# Shaping a nanobody against a lactose-specific IIA protein

The target is the lactose-specific IIA component of a phosphotransferase system (PTS) from Coriobacteriales. The site lies along its helices, where hydrophobic side chains sit among charged and polar ones.

Target sequence: MTAEDLEALQLTCFEIIGYVGAAKSSYVGSIAKAKEGDFEGAESLIREGDDNYNRGHSVHMKLLQADAAGDRDPVAPLILLHAEDQMASAETVKILATNLIAVYQELKELQKS

Starting nanobody (VHH): EVQLVESGGGLVQPGGSLTLSCAASGFTISDYIMAWYRQAPGKKRELVAGIGRLGKTLYADSVKGRFTISRDNAKNSVYLQMNSLRAEDTAVYYCAALDLDDDSGPYGPLYWGQGTLVTVSS

In silico complex, binder last:
Amino acid sequence: MTAEDLEALQLTCFEIIGYVGAAKSSYVGSIAKAKEGDFEGAESLIREGDDNYNRGHSVHMKLLQADAAGDRDPVAPLILLHAEDQMASAETVKILATNLIAVYQELKELQKS
Amino acid sequence: EVQLVESGGGLVQPGGSLTLSCAASGFTISDYIMAWYRQAPGKKRELVAGIGRLGKTLYADSVKGRFTISRDNAKNSVYLQMNSLRAEDTAVYYCAALDLDDDSGPYGPLYWGQGTLVTVSS
Repeated sequence: MTAEDLEALQLTCFEIIGYVGAAKSSYVGSIAKAKEGDFEGAESLIREGDDNYNRGHSVHMKLLQADAAGDRDPVAPLILLHAEDQMASAETVKILATNLIAVYQELKELQKS
Repeated sequence: EVQLVESGGGLVQPGGSLTLSCAASGFTISDYIMAWYRQAPGKKRELVAGIGRLGKTLYADSVKGRFTISRDNAKNSVYLQMNSLRAEDTAVYYCAALDLDDDSGPYGPLYWGQGTLVTVSS
């Protein structure tokens, strides 16, 4: 791997981390909106999170395609491992956020009685 | 004190050109990957262009062929030349410094500027 190839990979990883970090922030923010009773705002933040996650996933797919085609060296610097960990972290946070939103919705309904 | 100060934003017609500048102080950009991000109204911040310490560049697909990132380490500055501007390029543009050590990784860029507004309208 040349120094230029490593720099290109680092830039790609920062792009992935940026997108999935934004996604995770939106998912966490959706929980806070649901806690406030703003379920429309919570749903909007889930959609924003999904848009950002899909953008990060698209960038990551380019790396997977290059690997499958043999178009890059089979190395994983620590920043790539971090980018993939952040993708998994964002997926997990979304699952928790959507379930917590549902819990807050049910709590709000119980309080009406 | 670390600062990144963007300038050169403004109102421009579709098809026009604009050059953004980012002056750094409190650190030396030669040690960093530098990038431009943008945030359109109602959207999340997205990477536009990046430039490595050795000069390797990366562009978002939406700006490839129209935008050029460059760096001048002697002036401690980064530039974004924007050509063939479109209405969808309207956004606040931010300069950022990306650190290569593990502390910079979890949440994106290490340092951010305040942003400069670019408006593309007829």

All structures and binding effects described here are computed predictions, with no experiment behind them. Residues are numbered sequentially along each chain, not by an antibody scheme. Every change is made in the binder, within its three recognition loops, CDR1 to CDR3.

## 1. What does G105L do in CDR3?

This variant scores below the starting design. Neither has a reliably predicted position on the target, so no contact can explain the cost of replacing flexible glycine with leucine.

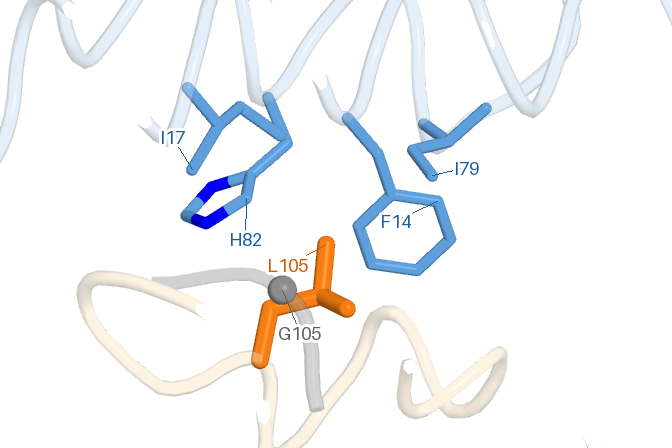
G105L is shown with target Phe14, Ile17, Ile79 and His82, with the old residue in gray, the new in orange and the target's in blue. Throughout, dashed lines are the polar contacts of just the one model drawn; the text follows the consensus of the predictions, so the two can differ.

## 2. How does G52K fare in CDR2?

It comes out behind in the prediction. Lysine adds length and positive charge where there was no side chain, but without a settled binding arrangement we cannot tell which matters.

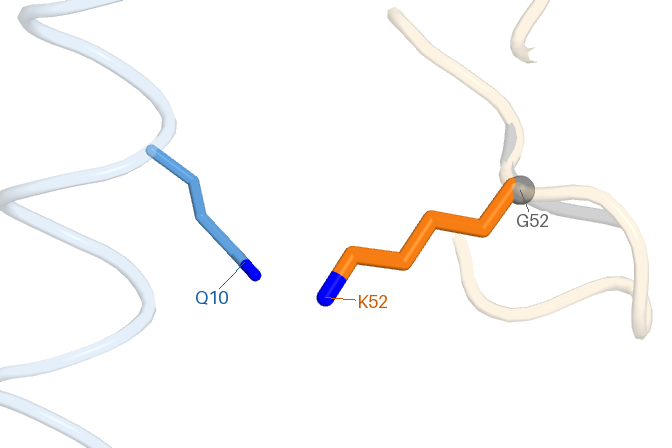
G52K is shown with target Gln10, the two binders superimposed.

## 3. Does I33E suit CDR1?

The change is predicted to weaken binding. The position may prefer a hydrophobic side chain to an acidic one, though there are no dependable contacts to support that inference.

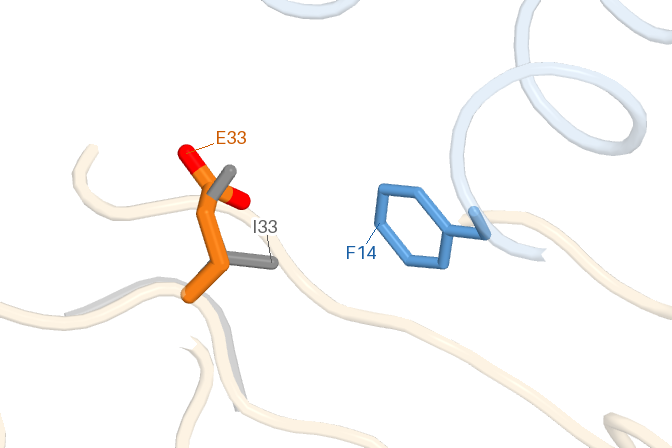
I33E is shown with target Phe14, the two binders superimposed.

## 4. What happens with L54R in CDR2?

The variant is expected to be a weaker binder than the start. Trading leucine for positively charged arginine leaves the binder's placement uncertain and the cause unresolved.

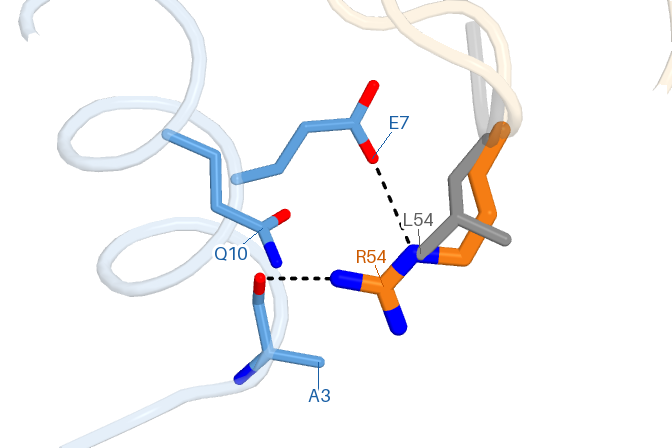
L54R is shown with target Ala3, Glu7 and Gln10, the two binders superimposed.

## 5. How does CDR3 respond to L98P?

This variant scores below the start. Proline restricts the backbone and removes a hydrogen-bond donor, which might distort the loop, but no trustworthy interface is available to inspect.

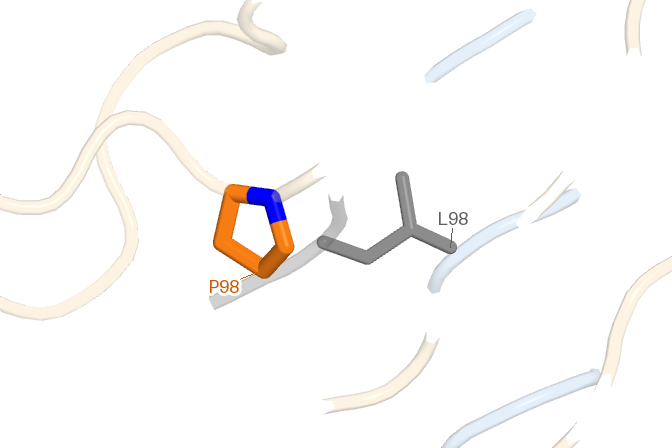
L98P is shown with the two binders superimposed and no target residue close enough to draw.

## 6. What follows from R53Q in CDR2?

It comes out behind in the prediction. Glutamine keeps polarity while giving up arginine's charge and reach. With neither design convincingly docked, the loss remains unexplained.

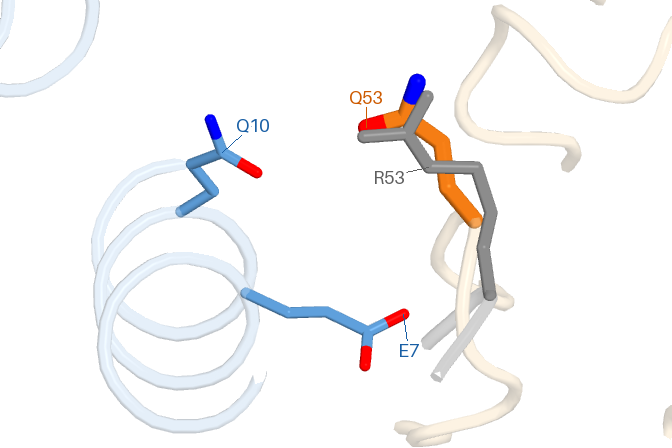
R53Q is shown with target Glu7 and Gln10.

## 7. Does L100R suit CDR3?

The change is predicted to weaken binding. Losing a hydrophobic side chain could be responsible, although the binder still has no clear placement.

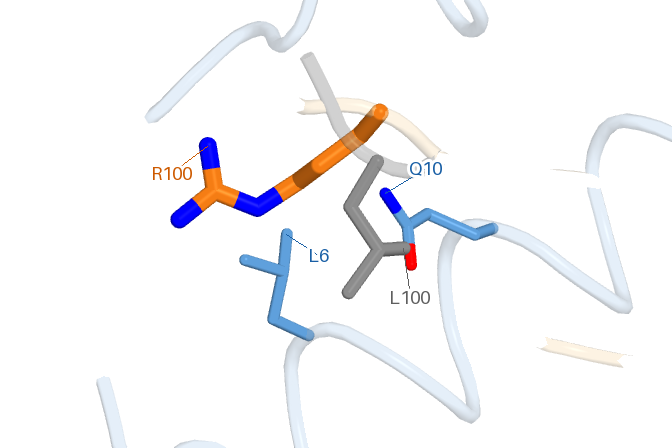
L100R is shown with target Leu6 and Gln10, the two binders superimposed.

## 8. What does the ring introduced by L54H do?

The variant scores below the start, which remains the running best. Histidine, like arginine, is more polar than leucine, hinting at a hydrophobic preference here, but the contacts remain uncertain.

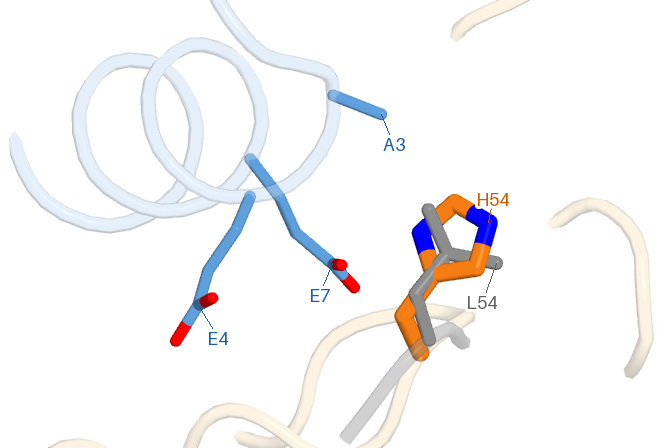
L54H is shown with target Ala3, Glu4 and Glu7.

## 9. How does P106E fare in CDR3?

It comes out ahead in the prediction and becomes the running best. The binder now takes a credible position on the target, yet its Glu106 makes no consistent contact. The benefit may be indirect, perhaps because removing proline lets the loop adopt another shape.

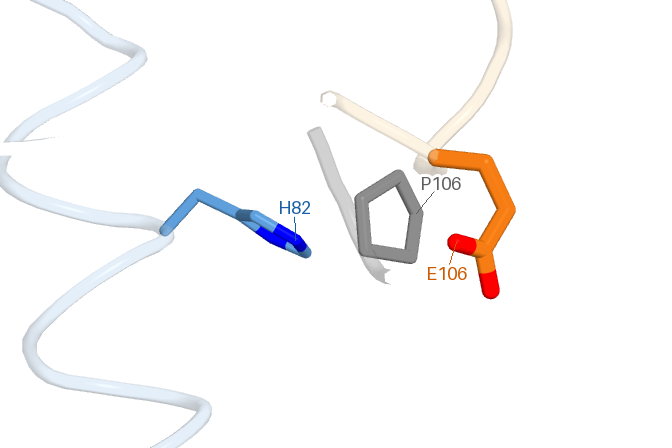
P106E is shown with target His82.

## 10. What happens when I51T is added in CDR2?

This variant scores above the running best, so I51T is carried forward with P106E. Both isoleucine and the smaller, polar threonine only graze target Leu11. Elsewhere, binder Lys56 gains packing against target Glu4, which suggests an adjustment of the loop.

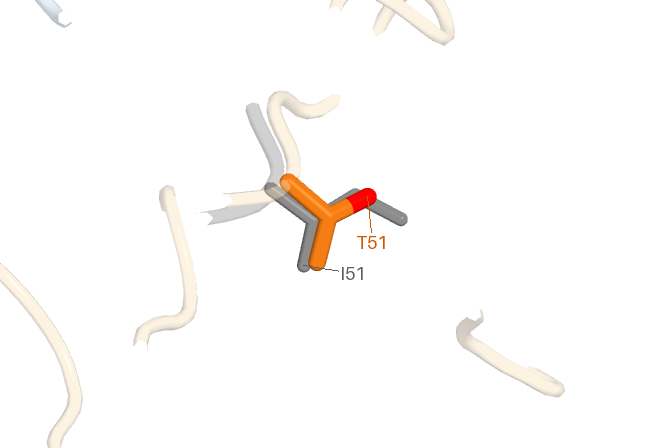
I51T is shown with no target residue close enough to draw.

## 11. Does L54K suit this version of CDR2?

The variant is expected to be a much weaker binder. Binder Leu54 rests against target Ala3, Glu4 and Glu7, with a backbone hydrogen bond to Glu7. With lysine, the binder can no longer be placed reliably. Nearby glutamates might seem to invite a positive charge, but the results for lysine, arginine and histidine suggest that leucine's packing matters more.

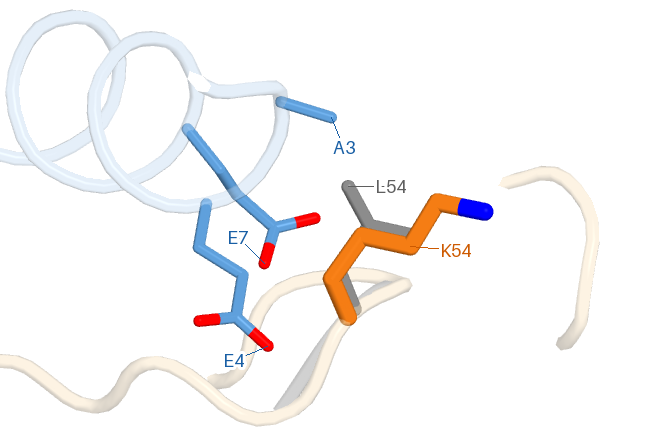
L54K is shown with target Ala3, Glu4 and Glu7.

## 12. What does L110F do in CDR3?

It comes out far behind in the prediction. Binder Leu110 has no lasting contact with the target, yet phenylalanine there leaves the whole arrangement uncertain. The contacts do not explain this, though the larger ring may disturb the loop itself.

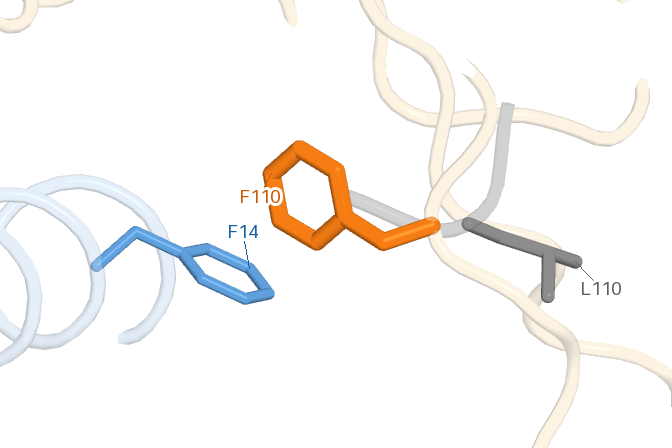
L110F is shown with target Phe14, the two binders superimposed.

## 13. How does CDR3 respond to Y107W?

The variant scores below the running best. Binder Tyr107 lies against target Leu78, Ile79 and His82, whereas tryptophan keeps only His82. Binder Leu58 also loses target Thr12, and binder Asp61 loses its salt bridge to target Lys62. The larger ring appears to shift the binder enough to cost distant contacts.

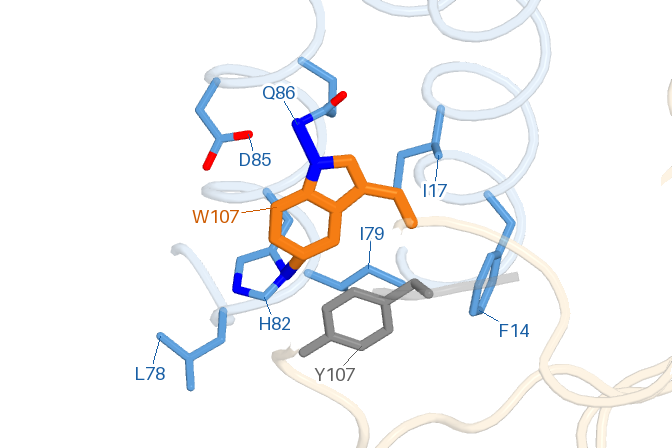
Y107W is shown with target residues including Phe14, Leu78, Ile79 and His82.

## 14. What follows from G52Y in CDR2?

The change is predicted to weaken binding greatly. Binder Gly52 lightly brushes target Glu7 and Leu11, while the tyrosine variant has no dependable placement. Together with the lysine result, this suggests there is little room for a large side chain.

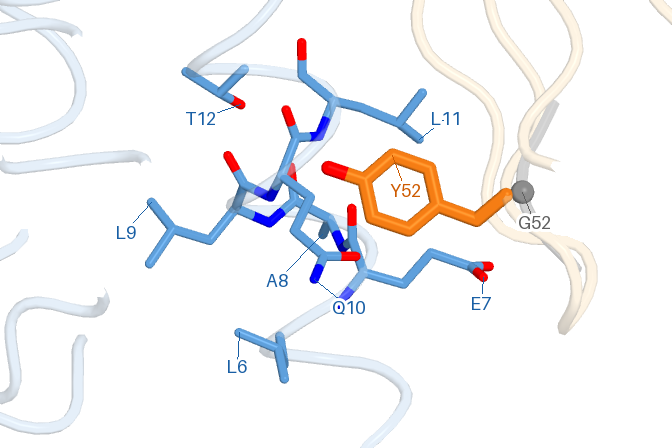
G52Y is shown with target Leu6 through Thr12, the two binders superimposed.

## 15. What happens when E106P restores proline?

The variant scores far below the running best. Binder Glu106 only skims target His82, yet with proline back the predicted arrangement becomes unreliable, even with Thr51 present. Both directions of this swap fit an effect on loop shape, although a role for charge is not excluded.

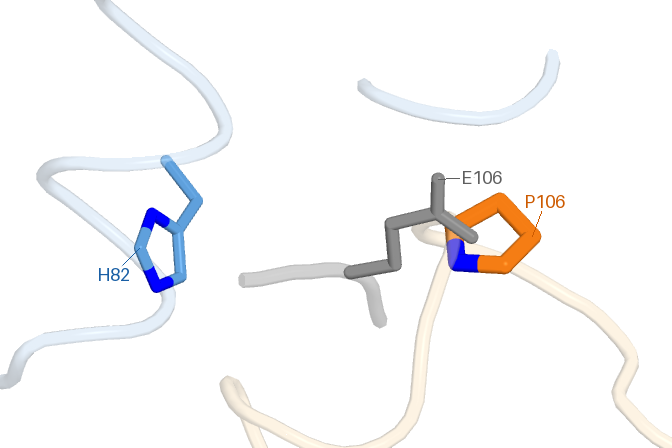
E106P is shown with target His82.

## 16. How does Y107M fare?

It comes out far behind in the prediction. Tyrosine's packing against target Leu78, Ile79 and His82 gives way to an uncertain interface. Since flexible methionine and bulky tryptophan both fall short, this patch seems to favor a ring of tyrosine's size.

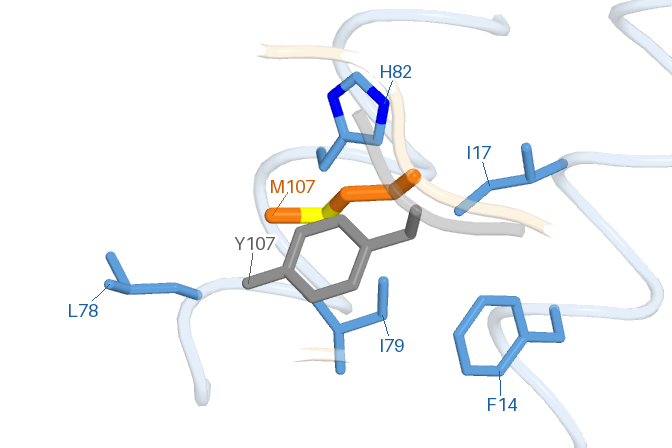
Y107M is shown with target Phe14, Ile17, Leu78, Ile79 and His82.

## 17. Does L100Q suit CDR3?

This variant is expected to be a much weaker binder. Binder Leu100 nestles against target Gln10 and Phe14, and with glutamine no clear placement remains. As with arginine, a polar end probably makes a poor substitute for leucine beside an aromatic ring.

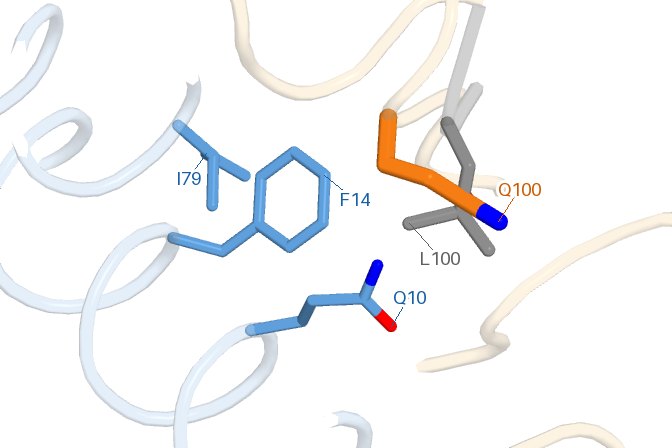
L100Q is shown with target Gln10, Phe14 and Ile79.

## 18. What does G105T do?

It scores below the running best. Binder Gly105 just reaches target His82, while threonine holds no steady contact. Binder Leu58 also loses target Thr12, and binder Tyr107 loses target Ile79. Given the leucine result too, the loop may need glycine's small size or backbone freedom.

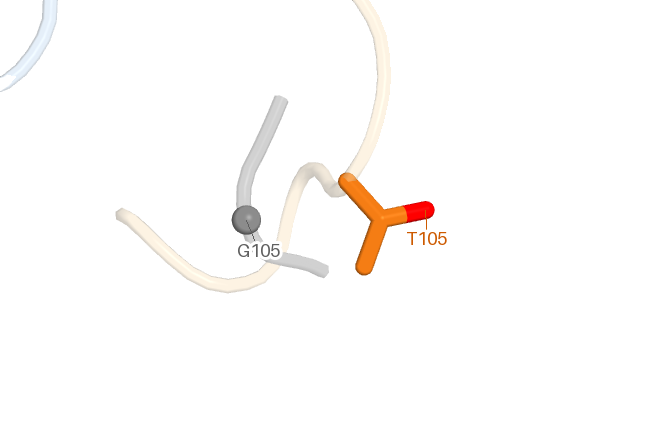
G105T is shown with no target residue close enough to draw.

## 19. How does CDR1 respond to I33L?

The change is predicted to strengthen binding greatly, and it is kept. Binder Ile33 packs against target Phe14, and leucine holds that contact while adding Glu7 and Leu11. Binder Leu47 also trades target Glu15 for Phe14. The two side chains are isomers, so moving the branch outward probably improves the fit while preserving the hydrophobic character that glutamate lacks.

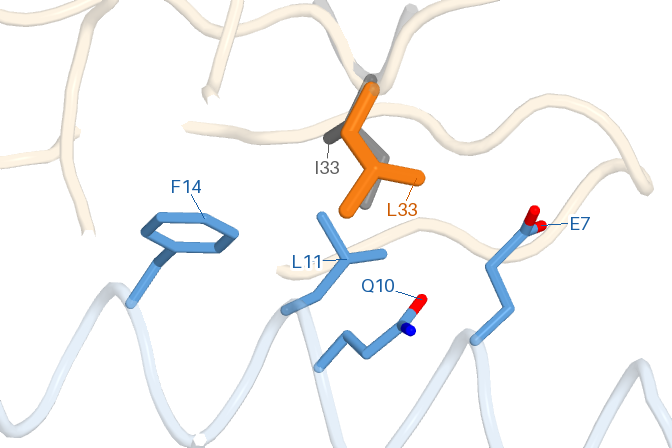
I33L is shown with target Glu7, Gln10, Leu11 and Phe14.

## Where does that leave the design?

The overall best combines I33L, I51T and P106E. It comes out far ahead of the start in the prediction, though its interface is modelled with only moderate confidence.

Final sequence: EVQLVESGGGLVQPGGSLTLSCAASGFTISDYLMAWYRQAPGKKRELVAGTGRLGKTLYADSVKGRFTISRDNAKNSVYLQMNSLRAEDTAVYYCAALDLDDDSGEYGPLYWGQGTLVTVSS

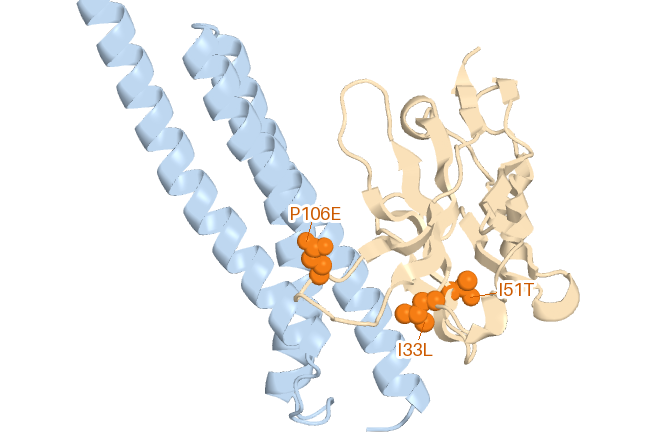
The whole complex is shown with the target in pale blue, the binder in pale orange and the side chains from I33L, I51T and P106E as orange spheres.

## What does this target want from a binder?

The predictions favor a hydrophobic center around target Phe14, covered by binder Leu33, Leu47, Leu98 and Leu100. Shape counts, with leucine preferred to isoleucine at position 33. A second patch, target Leu78, Ile79 and His82, favors binder Tyr107 over tryptophan or methionine.

In CDR2, binder residues 53 to 56 make backbone hydrogen bonds to target Glu7. Binder Leu54 and Lys56 pack along that helix, and Leu58 meets target Leu11, Thr12 and Glu15.

The binder's framework adds hydrogen bonds from Lys44 to target Ser25 and from Glu46 to target Tyr19, plus the salt bridge from Asp61 to target Lys62. Binder Lys64 sits near that same lysine, a possible repulsion. No variant tests these framework positions.

Among binder positions with little direct contact, the predictions favor glycine at 52 and 105, threonine at 51, glutamate at 106 and leucine at 110. They argue against polar or charged replacements at 33, 54 and 100, added bulk at 52, 105 and 110, glutamine at 53, and proline at 98 or 106.